# Mutating a minibinder against a bacterial DNA polymerase

The target is a bacterial DNA polymerase, or possibly one domain of it.

Target sequence: MKRDALLNRVKHAINSVDRQAKIILYGSRARGDFDNDSDWDLLVLLPKSADYEEEKQVRKTLFQLELESGEVLSTIVDTISAWNSERNRFSPFYQNVKKEGIVL

Starting binder sequence: MSEEEREKLILKMAILLIKKIEQHKKKLEEIENSPDFDTAGMRDHYELFYTNSRRELINFLMFVKELLDEEELDKFVKDVKRERRKRR

Predicted structure:
């Protein structure tokens, strides 16, 4: 499956669960220094109202896409508020995602 | 679902789950060998990815062992090995 087709499928799969979800591609697939066996690093940010069941649905739909595509989607799920918390904004991981991330 | 379609799905799931483990392990090793930035958050996430993908494979294989007899299991193991050699 081509890059653009896969990322469109990721966006539609997650948006079918929550239209307010923010989806960020990061890591080697965002930087462009990937190889053929690189995974796809995804950060999914859900609104504060999202609960455990919504996270489970996000992970379920992404697993179905992994199975269909043969691609590995390494996904961190967080809330928008926790991601943007003062503690997290100072982390190197946060800074790398803000620098190199691609919003889908 | 036909028996042939189920067999193909089981094989496809095994290949995906093994690929997840291998890619997560490789990434974790790269993070551990990187000298250049704080990997604590990345390391914790990839340790969890690795642990979860191993658990997923173990649970799936326990299910397959309950589903398949000895001959079917032997075929499944051979099919997995063949498919993995194509990727390598």
């Amino acid at each position: 499956m081509k890059r653009d087709a896969l990322l469109n499928r990721v966006k539609h799969a997650i948006n079918s669960v929550d239209r307010q979800a923010k989806i960020i591609l990061y890591g080697s697939r965002a930087r462009g220094d990937f190889d053929n066996d690189s995974d796809w690093d995804l950060l999914v940010l859900l609104p504060k109202s999202a609960d455990y069941e919504e996270e489970k649905q996000v992970r379920k739909t992404l697993f179905q896409l992994e199975l269909e595509s043969g691609e590995v989607l390494s996904t961190i799920v967080d809330t928008i508020s926790a991601w943007n918390s003062e503690r997290n904004r100072f982390s190197p991981f946060y800074q790398n995602v803000k620098k190199e991330g691609i919003v889908l | 679902m036909s028996e042939e379609e189920r067999e193909k799905l089981i094989l496809k799931m095994a290949i995906l789950l093994i690929k997840k483990i291998e890619q997560h392990k490789k990434k974790l090793e790269e993070i551990e060998n990187s000298p250049d930035f704080d990997t604590a958050g990345m390391r914790d996430h990839y340790e969890l990815f690795y642990t979860n993908s191993r658990r997923e494979l173990i649970n799936f294989l326990m299910f397959v062992k309950e589903l398949l007899d000895e001959e079917e299991l032997d075929k499944f193991v051979k099919d997995v090995k063949r498919e993995r050699r194509k990727r390598r």

All structures and binding changes here are computed predictions, not lab measurements.

## Q23I + M42V

With Q23I + M42V in the binder, predicted binding stays about level. On helix 1, I23 still lies against target D39 and V72 but cannot make glutamine's hydrogen bond to the target D37 backbone. On helix 2, the shorter V42 keeps target F93 and loses target Y26. Neither lost contact seems essential, and the starting sequence remains the best design so far.

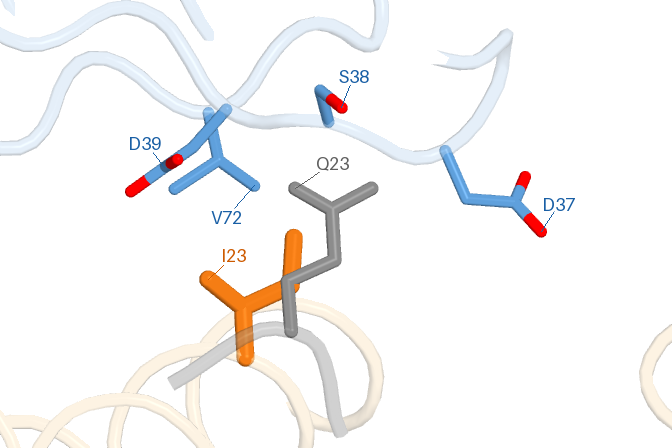
Q23I is shown with the old side chain in gray, the new one in orange, and target D37, S38, D39 and V72 in blue. Here and below, any dashes link polar atoms that lie close in one sampled model; a bond that most other predictions lack is treated as absent in the text.

## P35G + D38Y

P35G + D38Y is predicted to preserve binding. Both mutations sit in the loop between binder helices 1 and 2, where position 35 has no lasting target contact either way. Binder D38 rests on target P92, whereas Y38 only grazes target F93. The ring apparently finds little to grip, and neither mutation is kept.

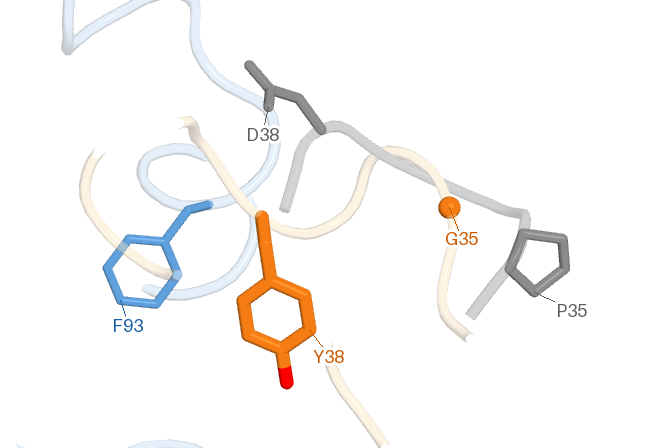
D38Y and P35G are shown with target F93, the old binder overlaid on the new pose.

## Q23V + H24T

Q23V + H24T is expected to bind less well than the starting design. V23 retains target D39 and V72 while giving up the bond to target D37. Next door, binder H24 hydrogen-bonds to target S74, but T24 has no steady partner, and binder F49 also loses target T75. Threonine may be too short for this gap. The pair is dropped.

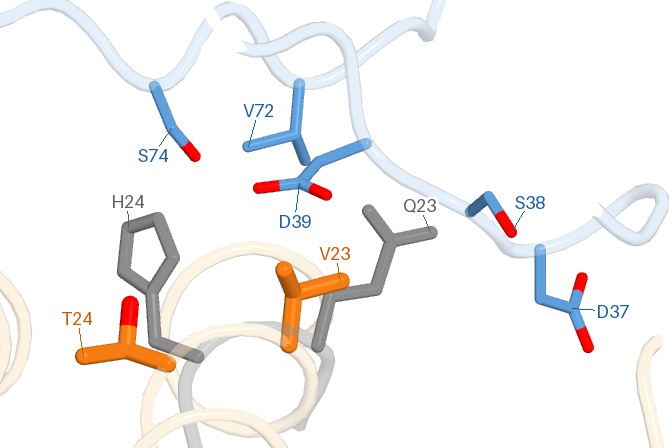
Q23V and H24T are shown with target D37, S38, D39, V72 and S74.

## K20Q + M42Q

The binder with K20Q + M42Q is a much weaker predicted hit than the start. K20, on helix 1, forms a salt bridge with target E66, which neutral Q20 reduces to a hydrogen bond. Binder Q42 loses target Y26, but so did V42 in a design that held level. That points toward the lost charge, though a polar residue against target F93 may also hurt. Both mutations are discarded.

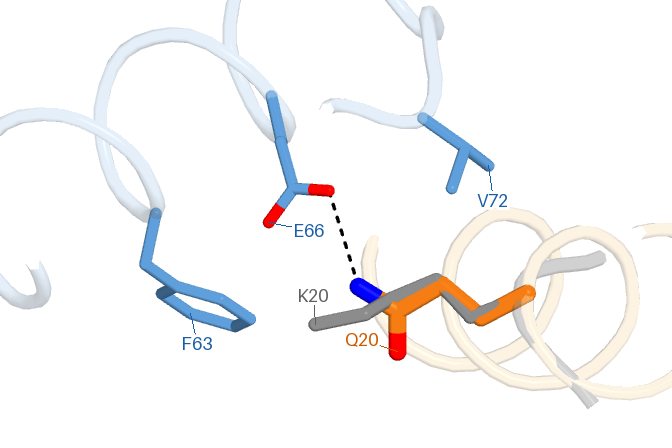
K20Q is shown with target F63, E66 and V72.

## K20R + H45Y + F49Y

K20R + H45Y + F49Y sends predicted binding sharply downward. R20 keeps the salt bridge to target E66, so that charge pair alone cannot protect the design. On helix 2, Y45 still touches target I76, while Y49 trades packing against target S74 and T75 for a bond to the T75 backbone. Three larger side chains may fit poorly together, and none is kept.

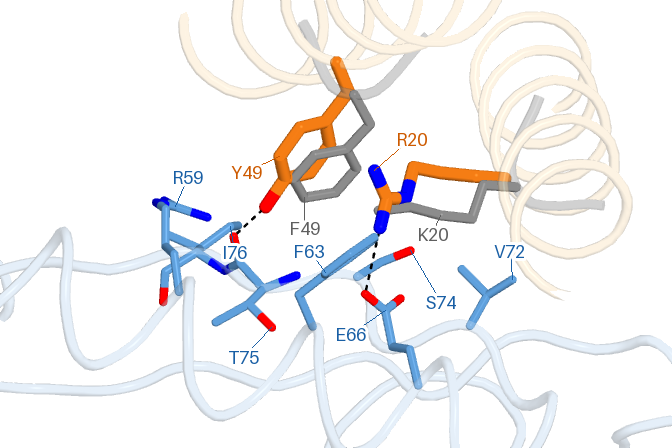
F49Y and K20R are shown with target R59, F63, E66, V72, S74, T75 and I76.

## M13E + H45V + F49N

M13E + H45V + F49N greatly weakens modelled binding and is dropped. The binder cannot be placed reliably, so only the old contacts offer clues. M13, on helix 1, covers target F63 and L67, a greasy patch where burying glutamate should be costly. The other mutations remove the rings that meet the target strand from S74 to I76.

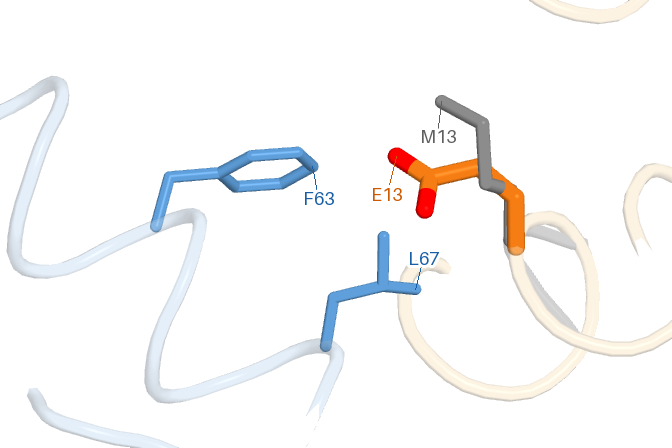
M13E is shown with target F63 and L67, the variant overlaid on the earlier design's pose.

## K12M + Q23Y + F49Q

K12M + Q23Y + F49Q is expected to bind far worse than the start, again with no trustworthy binding position. Originally, binder K12 touches target L67 and hydrogen-bonds to its backbone, which methionine's side chain cannot mimic. Tyrosine adds bulk at 23, and glutamine removes the ring against target S74 and T75. Any of these could matter, and none carries forward.

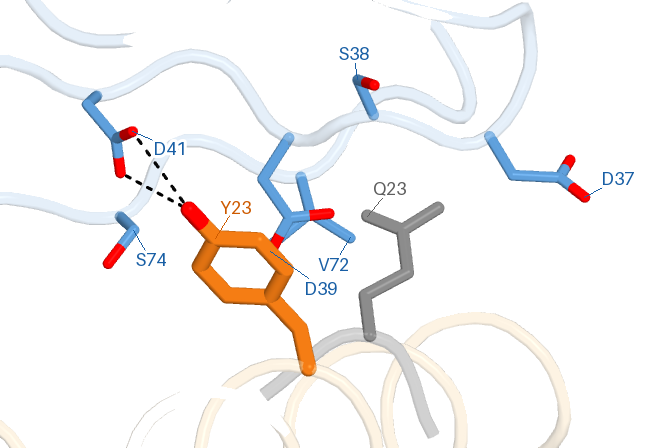
Q23Y is shown with target D37, S38, D39, D41, V72 and S74.

## Q23H + H45Y

Q23H + H45Y makes a much weaker predicted binder and is set aside. H23 keeps the bond to the target D37 backbone but leaves target D39, and Y45 touches target F93 as well as I76. Elsewhere, binder K26 loses its salt bridge to target D35, and binder D38 leaves target P92. These modest changes don't readily explain so large a drop.

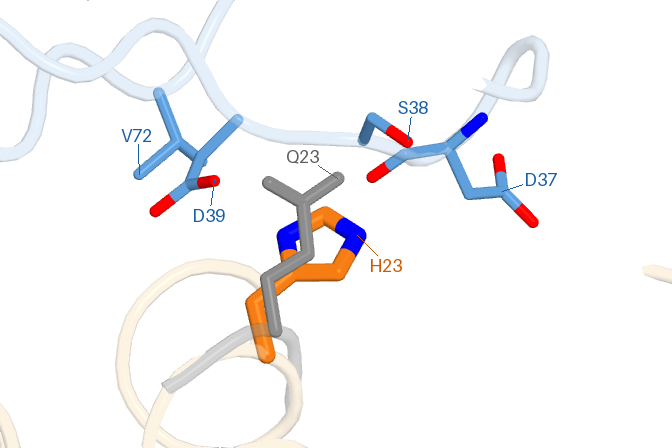
Q23H is shown with target D37, S38, D39 and V72.

## K19I + H45F

With K19I + H45F, predicted binding falls steeply. K19, on helix 1, hydrogen-bonds to the target G70 backbone and lies along target V72, whereas I19 loses the bond and hardly reaches V72. F45 gains target F93, as tyrosine did in the previous design. Larger rings at 45 keep appearing in poor designs, though never alone. The start remains the best design so far.

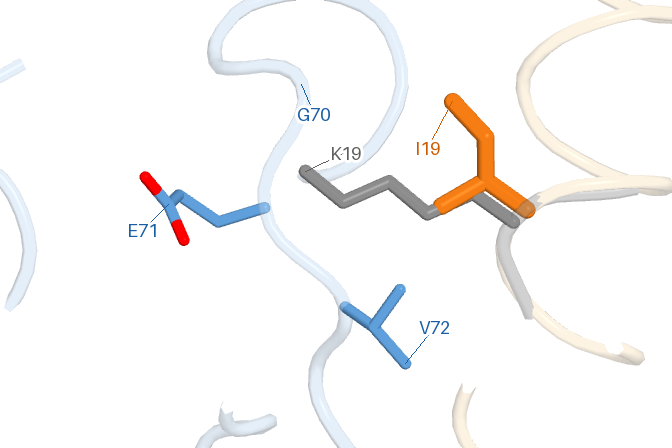
K19I is shown with target G70, E71 and V72.

## L9F + L16H + F37L

L9F + L16H + F37L leaves computed binding about the same and is not adopted. L16, on helix 1, nestles against target F63, E66 and L67. Histidine gives up F63 but hydrogen-bonds to E66, plausibly an even trade. Binder position 9 only brushes target L67 before and after, and binder loop position 37 has no steady contact.

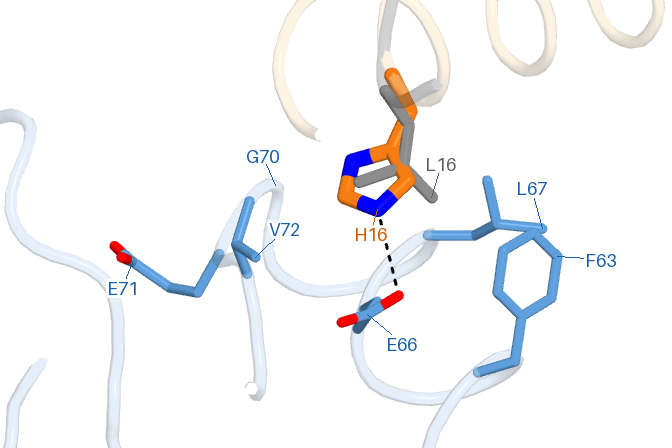
L16H is shown with target F63, E66, L67, G70, E71 and V72.

## L16V + D38Q

L16V + D38Q is expected to bind worse than the start. V16 touches target L67 and G70 but loses F63 and E66, with no hydrogen bond in exchange, which suggests it is too short. Binder M13 also loses target F63. In the loop, Q38 swaps contact with target P92 for a backbone hydrogen bond to target N96. Neither mutation stays.

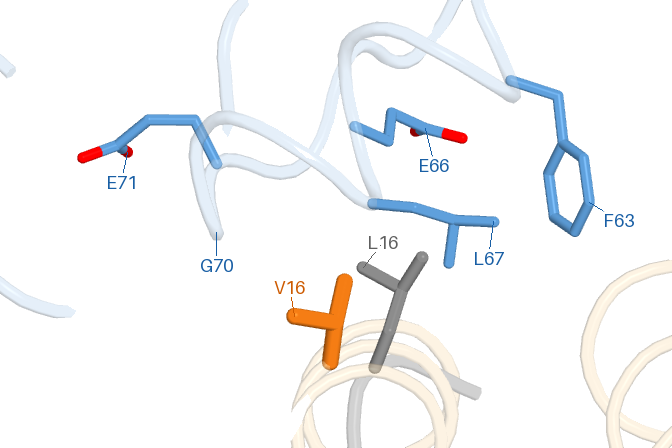
L16V is shown with target F63, E66, L67, G70 and E71.

## Q23V + I58A

The binder with Q23V + I58A is a stronger predicted hit and becomes the best design so far, so both mutations carry forward. V23 again sits against target D39 and V72 without the bond to D37, and position 58 on helix 2 has no steady target contact either way. The contacts don't explain the gain, but the result makes H24T the likelier cause of the earlier Q23V + H24T loss.

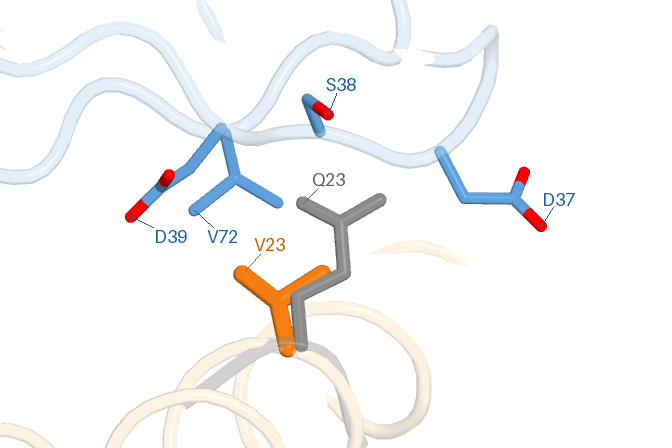
Q23V is shown with target D37, S38, D39 and V72.

## K19R + K20N

K19R + K20N takes predicted binding far below the best design so far and is rejected. R19 keeps lysine's contacts and adds a bond to the target D37 backbone. N20, however, loses the salt bridge and scarcely reaches target E66 or V72, making it the likelier problem. Binder Y46 also loses its hydrogen bonds to target D39 and D41.

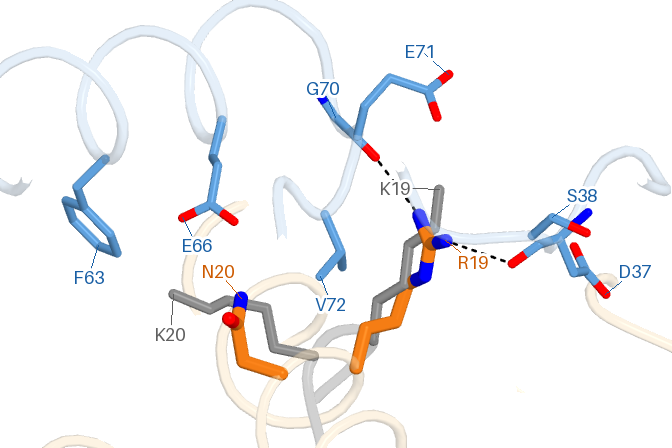
K19R and K20N are shown with target D37, S38, F63, E66, G70, E71 and V72.

## L16M + N33A + F49H

L16M + N33A + F49H strengthens predicted binding, and all three join the best design so far. The longer, flexible M16 keeps target F63, E66 and L67 and extends to G70 and V72. H49 preserves ring packing against target S74 and T75, while A33 on helix 1 has no steady contact. Binder H45 gains target F93, and binder Y46 settles against target D39 and D41. Methionine's reach is a plausible contributor, but its effect is not isolated.

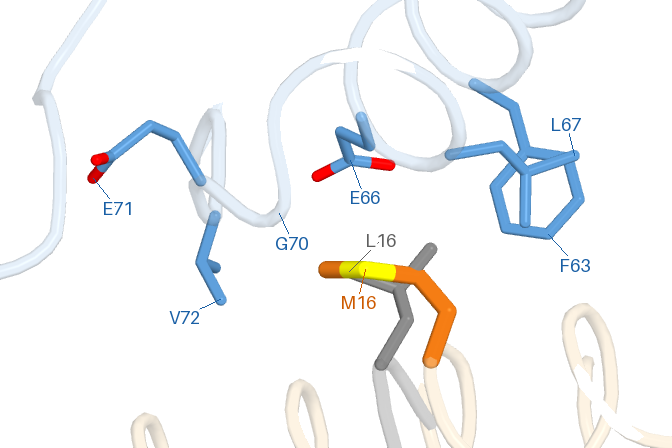
L16M is shown with target F63, E66, L67, G70, E71 and V72.

## K20N + A40P + Y46F

K20N + A40P + Y46F is expected to bind far worse than the best design so far and is dropped. N20 offers target E66 only a hydrogen bond. Lacking a hydroxyl, F46 on helix 2 leaves target D39 and D41 for I76. The binder shifts, loop residue P40 grazes target R87, and binder H24 loses target S74. New salt bridges from binder K27 to target D39 and D41 apparently cannot compensate.

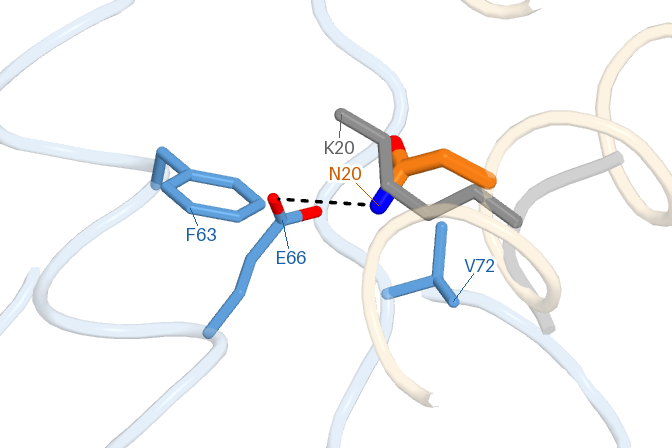
K20N is shown with target F63, E66 and V72.

## M16H + N52R

M16H + N52R gives a predicted hit comparable to the best design so far, which stays in place. H16 covers less of the target than methionine but again hydrogen-bonds to target E66. On helix 2, R52 makes a new contact with target R59, although repulsion between the two positive charges may cancel any benefit.

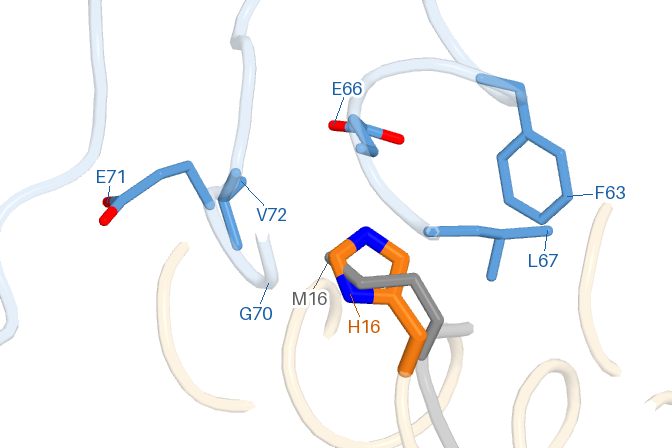
M16H is shown with target F63, E66, L67, G70, E71 and V72.

## K20Y + Y46N

With K20Y + Y46N, predicted binding drops sharply, and the binder docks differently. Y20 loses the salt bridge to target E66 and only skims target R59 and L73. The short N46 has no lasting contact where tyrosine held target D39 and D41. Losing polar anchors on both helices probably explains the rearrangement, and the pair is discarded.

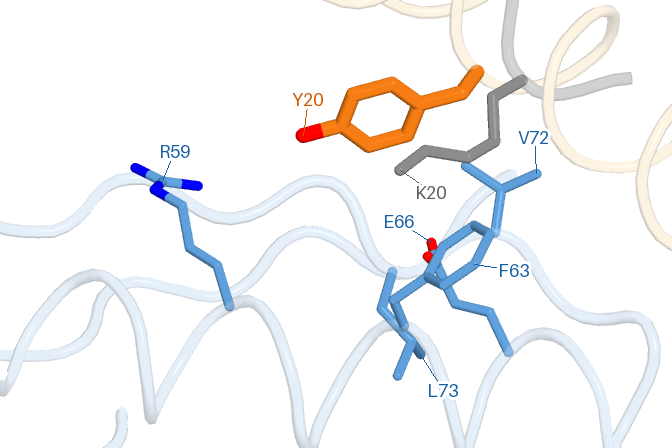
K20Y is shown with target R59, F63, E66, V72 and L73.

## K20Y + Y46T

K20Y + Y46T greatly weakens predicted binding and is not kept. Here Y20 does lie against target E66 and V72, but it has no positive charge to pair with the glutamate, and T46 finds no steady partner. Packing at 20 appears insufficient once both sets of polar contacts are gone.

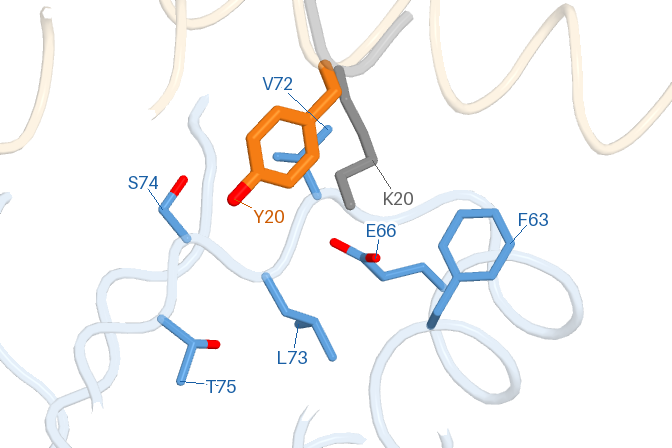
K20Y is shown with target F63, E66, V72, L73, S74 and T75.

## What the target wants from a binder

The best design overall carries L16M + Q23V + N33A + F49H + I58A. It is predicted to bind better than the start, with a confidently modelled interface.

Final sequence: MSEEEREKLILKMAIMLIKKIEVHKKKLEEIEASPDFDTAGMRDHYELHYTNSRRELANFLMFVKELLDEEELDKFVKDVKRERRKRR

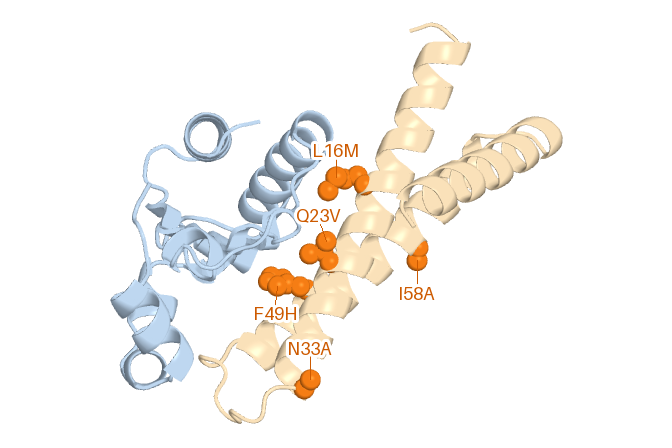
The whole final complex is shown with the target in pale blue, the binder in pale orange, and side chains that differ from the start as orange spheres.

On binder helix 1, the predictions favor hydrophobic cover for the target's F63 and L67 patch, supplied by M13, M16 and L17. Histidine seems tolerable at 16, where it bonds to target E66. Around that patch, binder K12 and K19 hydrogen-bond to the target backbone, K20 pairs with target E66, compact V23 meets target V72, and H24 bonds to target S74.

On helix 2, they favor modest rings, H45 and H49, against the target strand from S74 to I76, and a tyrosine at 46 that reaches target D39 and D41. Binder M42 covers target Y26 and F93, though valine appears acceptable there.

The predictions argue most consistently against replacing binder K20, since every such design fares far worse, even with arginine. They also disfavor designs that replace K19, H45 or Y46, put an acid at 13, shorten 16 or 24, add a ring at 23, or place tyrosine or an amide at 49. Every mutation comes paired with others, so these preferences remain inferences from combinations.